This post follows one computational run against the bacterial protein TsaE, the tRNA threonylcarbamoyladenosine biosynthesis protein.

Target sequence (possibly one domain of the protein): MTPFPRQHILPDEAGTMRLGAALAKGARGGDVLCLYGDLGAGKSVLARAYIRALCGADTEVPSPTFTLMQYYEAPKFDIIHADLYRLETLEEIIEIGLEERFDDALTLIEWPQRLGALLPAARLDISLTIDNDGSRLVRLVPHGQSWEGRCEHQ

Starting binder, a 67-residue minibinder: MPKKGGQTKLLLKMPPERGFKVARLSFRVVLEYLEENPGDEEALEYLEYLIEIFIEYVKEVRRRARQ

Folding the sequences together gives this model.
């Protein structure tokens, strides 16, 4: 597997979709992907493309805004797509069982700021922004030994 | 292919001290969303599903309590 560049400048939404699908090729159970970015920056676009690459092009990937966690079956592991925006405490995050799955599921987390002390040491932080000209900057920051060699060196 | 409401589906397996807390949280979140978005059909469908699962949970708690 060729390591991913840490920065991607993408011209449009289709570029974000292609990046999501490309990242999915390296997916492993136990991966935690933390998605950061303002509303409209493409977090849901990236997550949907990622999930569809593993689960099938016609997979429905609705926002987990009010469901909190949604599960998808992939051949080797479950995928969890979570949105923590409406959770208020770490206790609530523990109650829904999200942390229990970090070791064996592949977890995509929107609004990871809510995790606080539960933020796993081994994770990929993905930051998405839209520049003034409409292009997208996506920045990848790997953390932990399980991510060594998966992204290019700085 | 998504399994609706992950933590909601697991509710049926939870002991009462956890299951009622998870149910309370799940209802709070979807109801708060619906207060802001009262006609959102996907959220209404999820609320119906959550109610159905919670009814089954109550039946299971009652079944366990019977002698």
């Amino acid at each position: 597997m060729t390591p991913f560049p840490r920065q991607h400048i993408l011209p449009d939404e289709a570029g974000t979709m292609r990046l999501g699908a490309a990242l999915a090729k390296g997916a492993r159970g136990g991966d935690v992907l933390c998605l950061y970015g303002d509303l409209g920056a493409g977090k849901s676009v990236l997550a949907r493309a990622y999930i569809r690459a593993l689960c099938g092009a016609d997979t429905e990937v609705p926002s987990p805004t009010f469901t909190l966690m949604q599960y998808y079956e992939a051949p080797k592991f479950d995928i969890i797509h979570a949105d923590l925006y409406r959770l208020e405490t770490l206790e609530e995050i523990i109650e829904i069982g999200l942390e229990e799955r970090f070791d064996d599921a592949l977890t995509l987390i929107e609004w990871p700021q809510r995790l606080g002390a539960l933020l796993p040491a081994a994770r990929l932080d993905i930051s998405l922004t839209i520049d003034n000209d409409g292009s997208r900057l996506v920045r990848l920051v790997p953390h932990g030994q399980s991510w060594e060699g998966r992204c290019e060196h700085q | 292919m998504p399994k609706k409401g992950g933590q909601t589906k697991l509710l049926l397996k939870m002991p009462p001290e956890r299951g009622f807390k998870v149910a309370r949280l799940s209802f709070r979140v979807v109801l708060e969303y619906l207060e802001e978005n009262p006609g959102d059909e996907e959220a209404l469908e999820y609320l119906e599903y959550l109610i159905e699962i919670f009814i089954e949970y109550v039946k299971e708690v009652r079944r366990r309590a019977r002698q």

Every structure and every outcome here is computed; no experiment stands behind any of them.

## Round 1: Q7V

Does the Q7V variant bind the target more tightly than the template, which for now is the starting design? Yes, more tightly, by prediction. Q7 sits on the binder's first helix, where its side chain hydrogen-bonds to the backbone of the target's T67. V7 gives up that bond and rests against M69, on a target strand, and I96, on a target helix. A likely reason is that a small greasy side chain suits these two greasy neighbors better than a polar amide does. V7 joins the template.

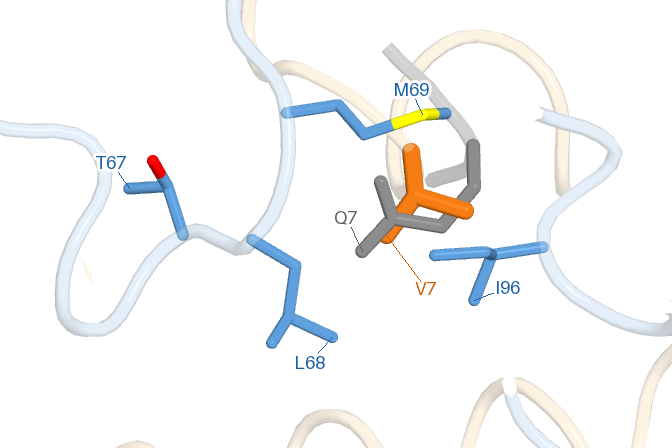
Q7V beside the target's T67, L68, M69 and I96, with the old side chain in gray, the new one in orange and the target's residues in blue. These views use one predicted model apiece and draw its polar contacts as dashes; the text counts only contacts that most of the models share.

## Round 2: K3R, V7E, L25K and R28H

Where does the variant carrying K3R, V7E, L25K and R28H land relative to the template? Far below it, in the model's ranking. In the template, V7 touches M69 and I96, L25 on the second helix lies against the target's L68, L87 and E92, and R28 forms salt bridges with E88 and E92. K3 has no lasting contact to lose. For the variant, the model finds no placement it trusts, so there are no new contacts to read. V7E and L25K both put charge where greasy contacts were, which may contribute, but the four replacements can't be separated. The template stays as it was.

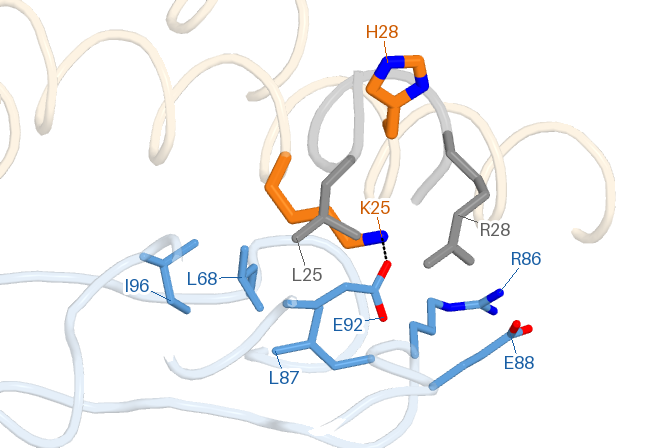
L25K and R28H near the target's L68, R86, L87, E88, E92 and I96.

## Round 3: M1F, K4E, R28I and Y33I

Please excuse the basic question, but what do M1F, K4E, R28I and Y33I together do to affinity for the target? They reduce it sharply, according to the prediction. R28 loses its salt bridges to E88 and E92, and I28 finds no lasting contact instead. Y33, also on the second helix, touches T65, F66 and R86 in the template; I33 keeps F66 and R86 but loses T65. At the binder's start, K4 only grazes Q70 and Y71, E4 reaches nothing, and residue 1 is idle either way. The whole binder also shifts, and R24 picks up a salt bridge with E95. The uncharged I28 cannot pair with the target's acids, which probably hurts, though its share of the loss is unknown. The template is unchanged.

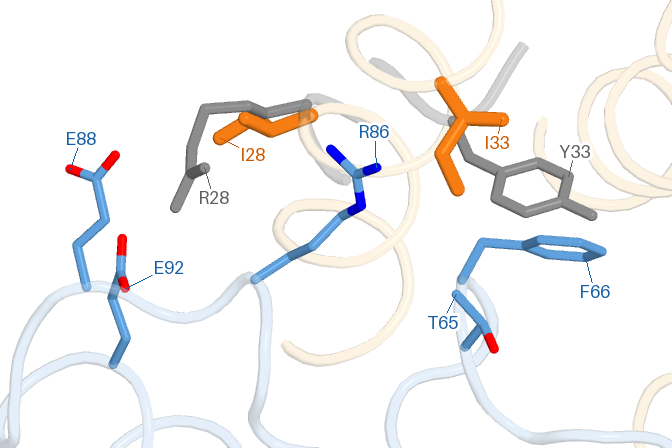
Y33I and R28I near the target's T65, F66, R86, E88 and E92.

## Round 4: K4E, R28L, E32I and Y33H

Is binding to the target diminished in the variant with K4E, R28L, E32I and Y33H? Yes, strongly diminished, as modelled. L28 makes none of the salt bridges R28 had with E88 and E92. H33 keeps F66 and R86, even adding a hydrogen bond to R86, but no longer reaches T65. E32 sits uncomfortably near E88, a like charge, yet I32 gains no contact in its place. E4 again loses K4's faint touch on the target. The pose moves here too, and R24 again pairs with E95. Losing the positive charge at 28 is a plausible contributor, but the round can't isolate it. The template carries on without these changes.

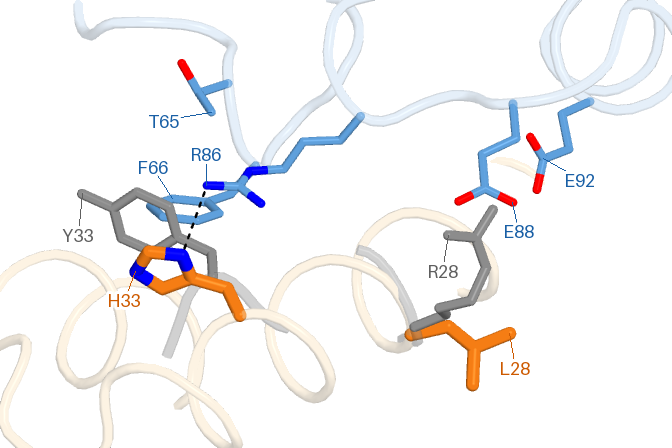
Y33H and R28L near the target's T65, F66, R86, E88 and E92.

## Round 5: G6A, I51A, I53S and Y57F

Would G6A, I51A, I53S and Y57F help or hurt the interaction with the target? Help, the prediction says. Positions 51, 53 and 57, all on the third helix, touch nothing on the target before or after. On the first helix, G6 grazes M69, Q70 and Y71, while A6 only brushes Y71. The visible change is in the pose: K9 now lies against Y71 and forms a salt bridge with E73, and L10 reaches M69. In exchange, V7 loses its firm hold on M69 and I96, and V22 lets go of E95. The new salt bridge may account for some of the gain, but the contacts don't show which replacement brings it about. All four enter the template.

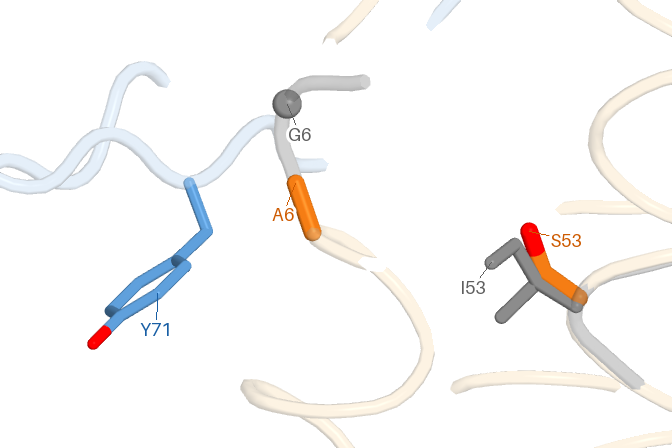
G6A and I53S with the target's Y71, the old binder laid onto the new pose.

## Round 6: V7A, K9L, V29S and E36F

Does binding rise after V7A, K9L, V29S and E36F? No, it is predicted to fall. L9 still rests on Y71 but can't make K9's salt bridge with E73. V29, on the second helix, lies against F66, T67 and R86; S29 swaps that for a hydrogen bond to the backbone of F66. F36 drops E36's salt bridge with R86 and gains nothing, and A7 loses V7's light touch on M69 and Q70. Nearby, K13 steps in with a salt bridge to E73 and a hydrogen bond to Y71. Two salt bridges removed with only one regained may explain part of the drop, though the four replacements act together. None is kept.

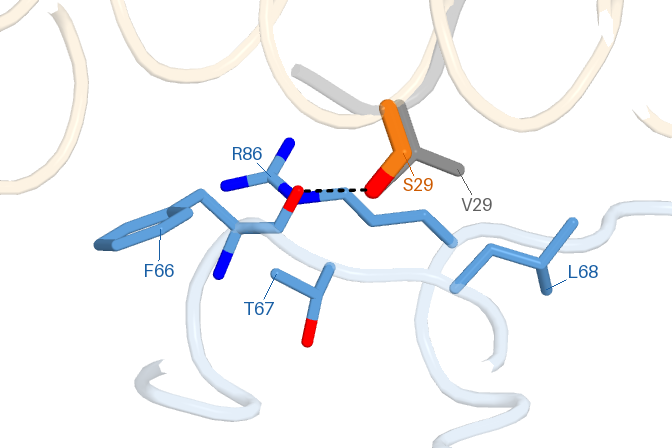
V29S near the target's F66, T67, L68 and R86.

## Round 7: K9E, V29R, E32F and A43F

Does the variant with K9E, V29R, E32F and A43F bind the target more tightly than the template does? No, far less tightly, in the model's estimate. The template has K9 paired with E73, V29 against F66, T67 and R86, E32 grazing R86, and A43 on the third helix touching F66. The variant gets no placement worth trusting, so its contacts remain unknown. K9E would face E73 with a like charge, and V29R would do the same to R86, so repulsion is a reasonable suspect. A43F also adds bulk beside F66, and no single culprit can be named. The template stands.

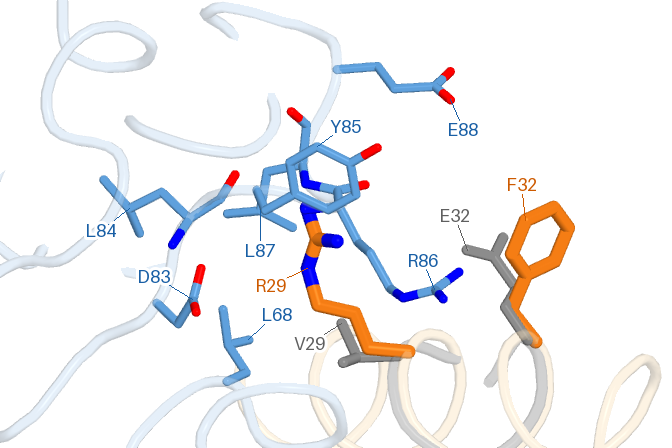
V29R and E32F near the target's L68, D83, L84, Y85, R86, L87 and E88, the variant laid onto the earlier design's pose.

## Round 8: R18E

Where does the R18E variant land relative to the template? Below it, by prediction. R18, at the start of the second helix, does several jobs: its side chain hydrogen-bonds to the backbone of E95, forms a salt bridge with E100 and rests on I96 and G97. E18 loses all of that and pairs with R101 instead. M14 also comes to touch R101, and V29 touches L68. Since this is the only replacement, the drop belongs to it. The reversed charge probably suits this spot poorly, with E95 and E100 both close by. R18 stays in the template.

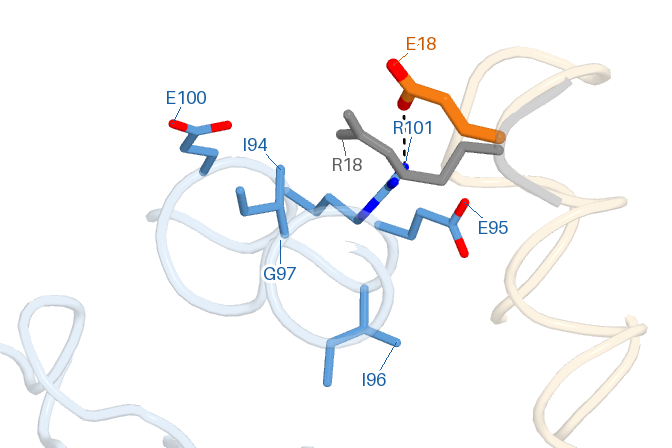
R18E near the target's I94, E95, I96, G97, E100 and R101.

## Round 9: V7F

Please excuse another basic question, but what does V7F do to affinity for the target? It raises it, according to the model. The contacts offer little explanation. V7 only grazes M69 and Q70 in this pose, and F7 only grazes M69. The one clear gain is next door, where V22 on the second helix now rests on M69. Perhaps the larger greasy side chain simply suits the neighborhood of M69, but that is a guess. F7 replaces V7 in the template.

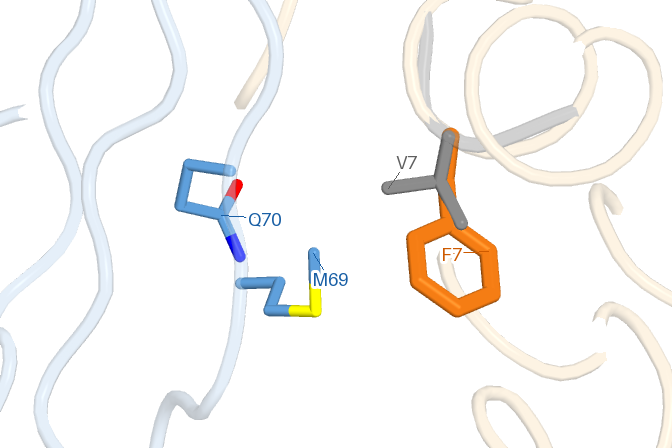
V7F near the target's M69 and Q70.

## Round 10: A6F

Is binding to the target diminished in the A6F variant? Yes, the prediction has it diminished. That may surprise, because F6 gains contacts: A6 only brushes Y71, while F6 lies against Y71, Y72 and E73. The recorded cost is V22's contact with M69. The bulk of phenylalanine may disturb the fit nearby, but the contacts alone don't settle why the trade is a poor one. A6 remains.

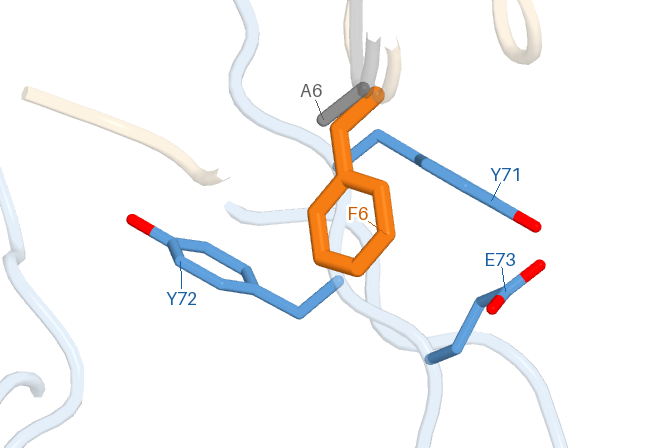
A6F near the target's Y71, Y72 and E73.

## Round 11: L10I, S26G, R28W and E42I

Would L10I, S26G, R28W and E42I help or hurt the interaction with the target? Hurt, and badly, in the prediction. R28 now holds the backbone of R86 through a hydrogen bond and E92 through a salt bridge; W28 has no lasting contact. E42, on the third helix, rests on F66, and I42 does not. I10 keeps M69 and Y71 and adds Q70, while G26 grazes F66 and L68 where S26 grazes only L68. Elsewhere, R18 loses I96, K21 loses E95 and V22 loses M69, against new contacts from L25, Y46 and Y49. Tryptophan is large but uncharged, so it can't replace the salt bridge with E92, a likely part of the loss. The template is untouched.

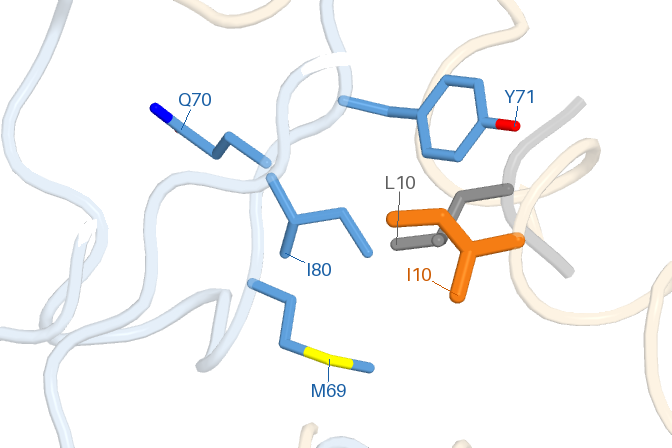
L10I near the target's M69, Q70, Y71 and I80.

## Round 12: Y33L

Does binding rise after Y33L? No, it falls a long way, as computed. L33 keeps Y33's contacts with F66 and R86 but loses T65. The effects spread: V29 lets go of T67, and Y46 on the third helix loses both its hydrogen bond to Q70 and its contact with that residue. With one replacement, the loss is clearly tied to position 33. Leucine lacks tyrosine's aromatic ring and hydroxyl, and this patch, with F66 at its center, seems to want them. Y33 stays.

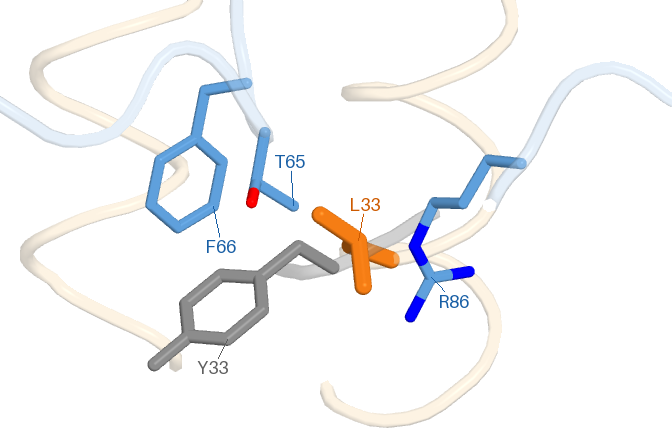
Y33L near the target's T65, F66 and R86.

## Round 13: L25M

Does the L25M variant bind the target more tightly than the template does? No, about as tightly, the model suggests. L25 rests on E92; M25 touches E92, L87 and I96. R18 also gains a hydrogen bond to the backbone of I94, and E32 no longer crowds E88. These look like improvements, yet they don't show up in the predicted outcome, and the contacts don't say why. One likely reading is that two greasy side chains of similar size are interchangeable here. The template keeps L25.

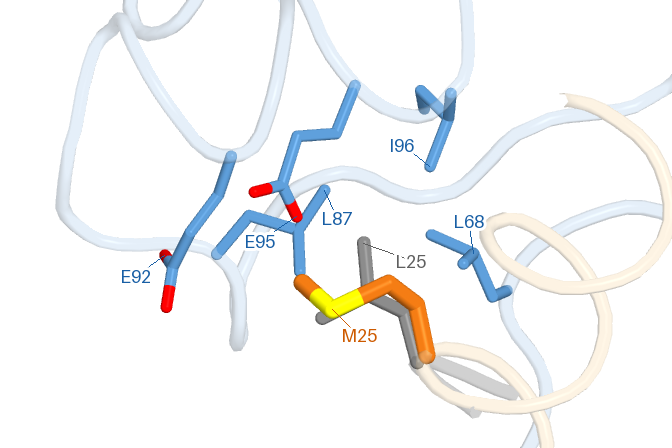
L25M near the target's L68, L87, E92, E95 and I96.

## Round 14: P2A, V22I, V30I and G39D

Where does the variant with P2A, V22I, V30I and G39D land relative to the template? Far below it, by prediction. A2 loses P2's contact with P62. I22 keeps I96 but drops M69. I30 still rests on F66 just as V30 does, and position 39, in a loop, touches nothing either way. Y46 also loses its contact with Q70. These losses look modest beside so large a drop, so the contacts explain it only in part. Isoleucine's extra bulk at 22 or 30 may fit poorly, but neither is tested alone. All four are left out.

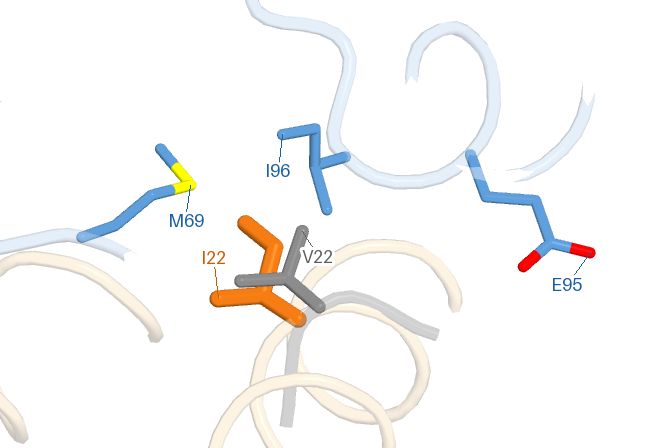
V22I near the target's M69, E95 and I96.

## Round 15: L10Y, L25I, V30I and E36D

What do L10Y, L25I, V30I and E36D do to affinity for the target? Together they reduce it greatly, in the model's view. E36 forms a salt bridge with R86, which D36 merely grazes; aspartate's shorter side chain probably accounts for that lost contact. Y10 keeps M69 and Y71, I30 keeps F66, and I25 holds E92 while adding L68 and I96. R28 even gains a salt bridge with E88. Against that, K9 loses Y71, V22 loses M69 and V29 loses T67. Which replacement costs most can't be told. The template holds.

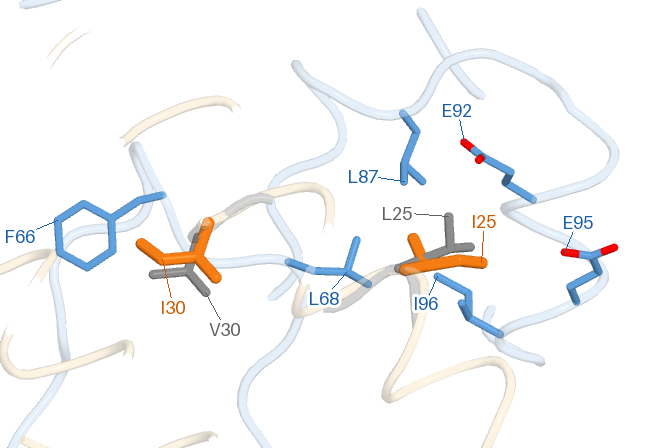
L25I and V30I near the target's F66, L68, L87, E92, E95 and I96.

## Round 16: L10I, R18K, R28Y and E42D

Is binding to the target diminished in the variant with L10I, R18K, R28Y and E42D? Yes, strongly, by prediction. K18 keeps the salt bridge with E100 but loses R18's hydrogen bond to the backbone of E95 and its contact with I96. Y28 only grazes R86, giving up R28's hydrogen bond there and its salt bridge with E92. I10 keeps its neighbors and adds F102, and D42 still touches F66. V22 loses M69, while V29 gains L68. Tyrosine's lack of positive charge at 28 likely matters, though the blame is shared among four replacements. Nothing is carried forward.

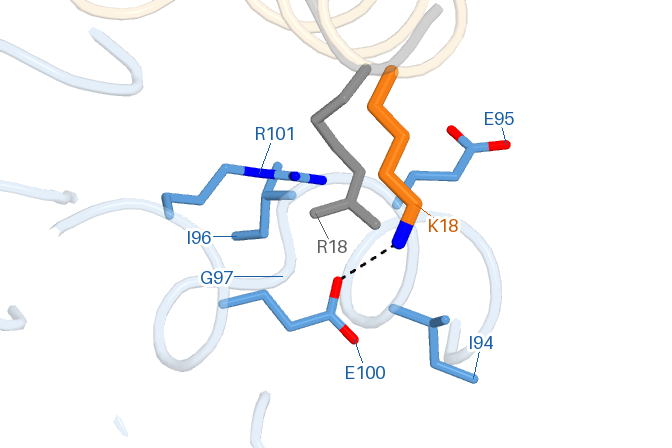
R18K near the target's I94, E95, I96, G97, E100 and R101.

## The design that comes out on top

The best design is the template from round 9: the starting binder with G6A, Q7F, I51A, I53S and Y57F. It is predicted to be far better than the start.

Final binder: MPKKGAFTKLLLKMPPERGFKVARLSFRVVLEYLEENPGDEEALEYLEYLAESFIEFVKEVRRRARQ

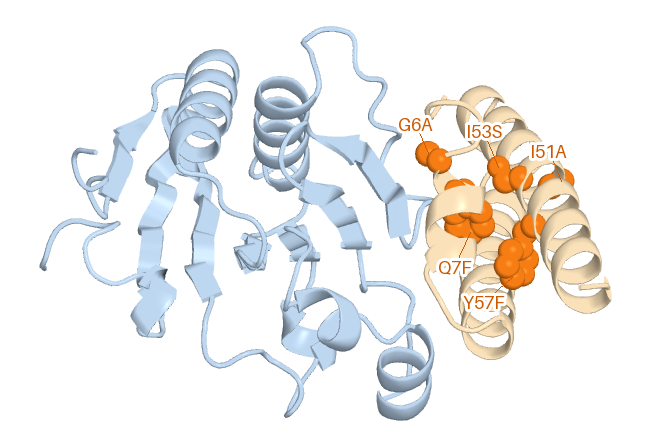
The whole final complex, with the target in pale blue, the binder in pale orange and the side chains that differ from the start as orange spheres.

## What this target wants from a binder

The predictions favor a second helix that meets the target's acidic residues with arginine. R28 reaches E92 and the backbone of R86, and R18 reaches E100 and the backbone of E95. R18E is worse on its own. Every replacement of R28 (H, I, L, W or Y) sits in a far weaker variant, though always in company. On the first helix, K9 and K13 play a similar part, pairing with E73 and D78.

Around F66, the predictions favor an aromatic tyrosine at 33. Y33L alone costs a great deal, and isoleucine and histidine appear only in losing combinations. V29, V30, A43 and Y46 complete this patch, and E36 adds a salt bridge with R86.

Near M69, position 7 favors a greasy side chain: valine improves on glutamine, and phenylalanine improves on valine. Alanine and glutamate there appear only in losing groups. Next door, position 6 does worse with phenylalanine than with alanine. At 25, leucine and methionine look equivalent.

What to avoid, then, is acid facing E73, E95 or E100, loss of positive charge at 28, and a smaller side chain in place of Y33. Extra contacts are no guarantee either: A6F gains several and is still predicted to bind less well.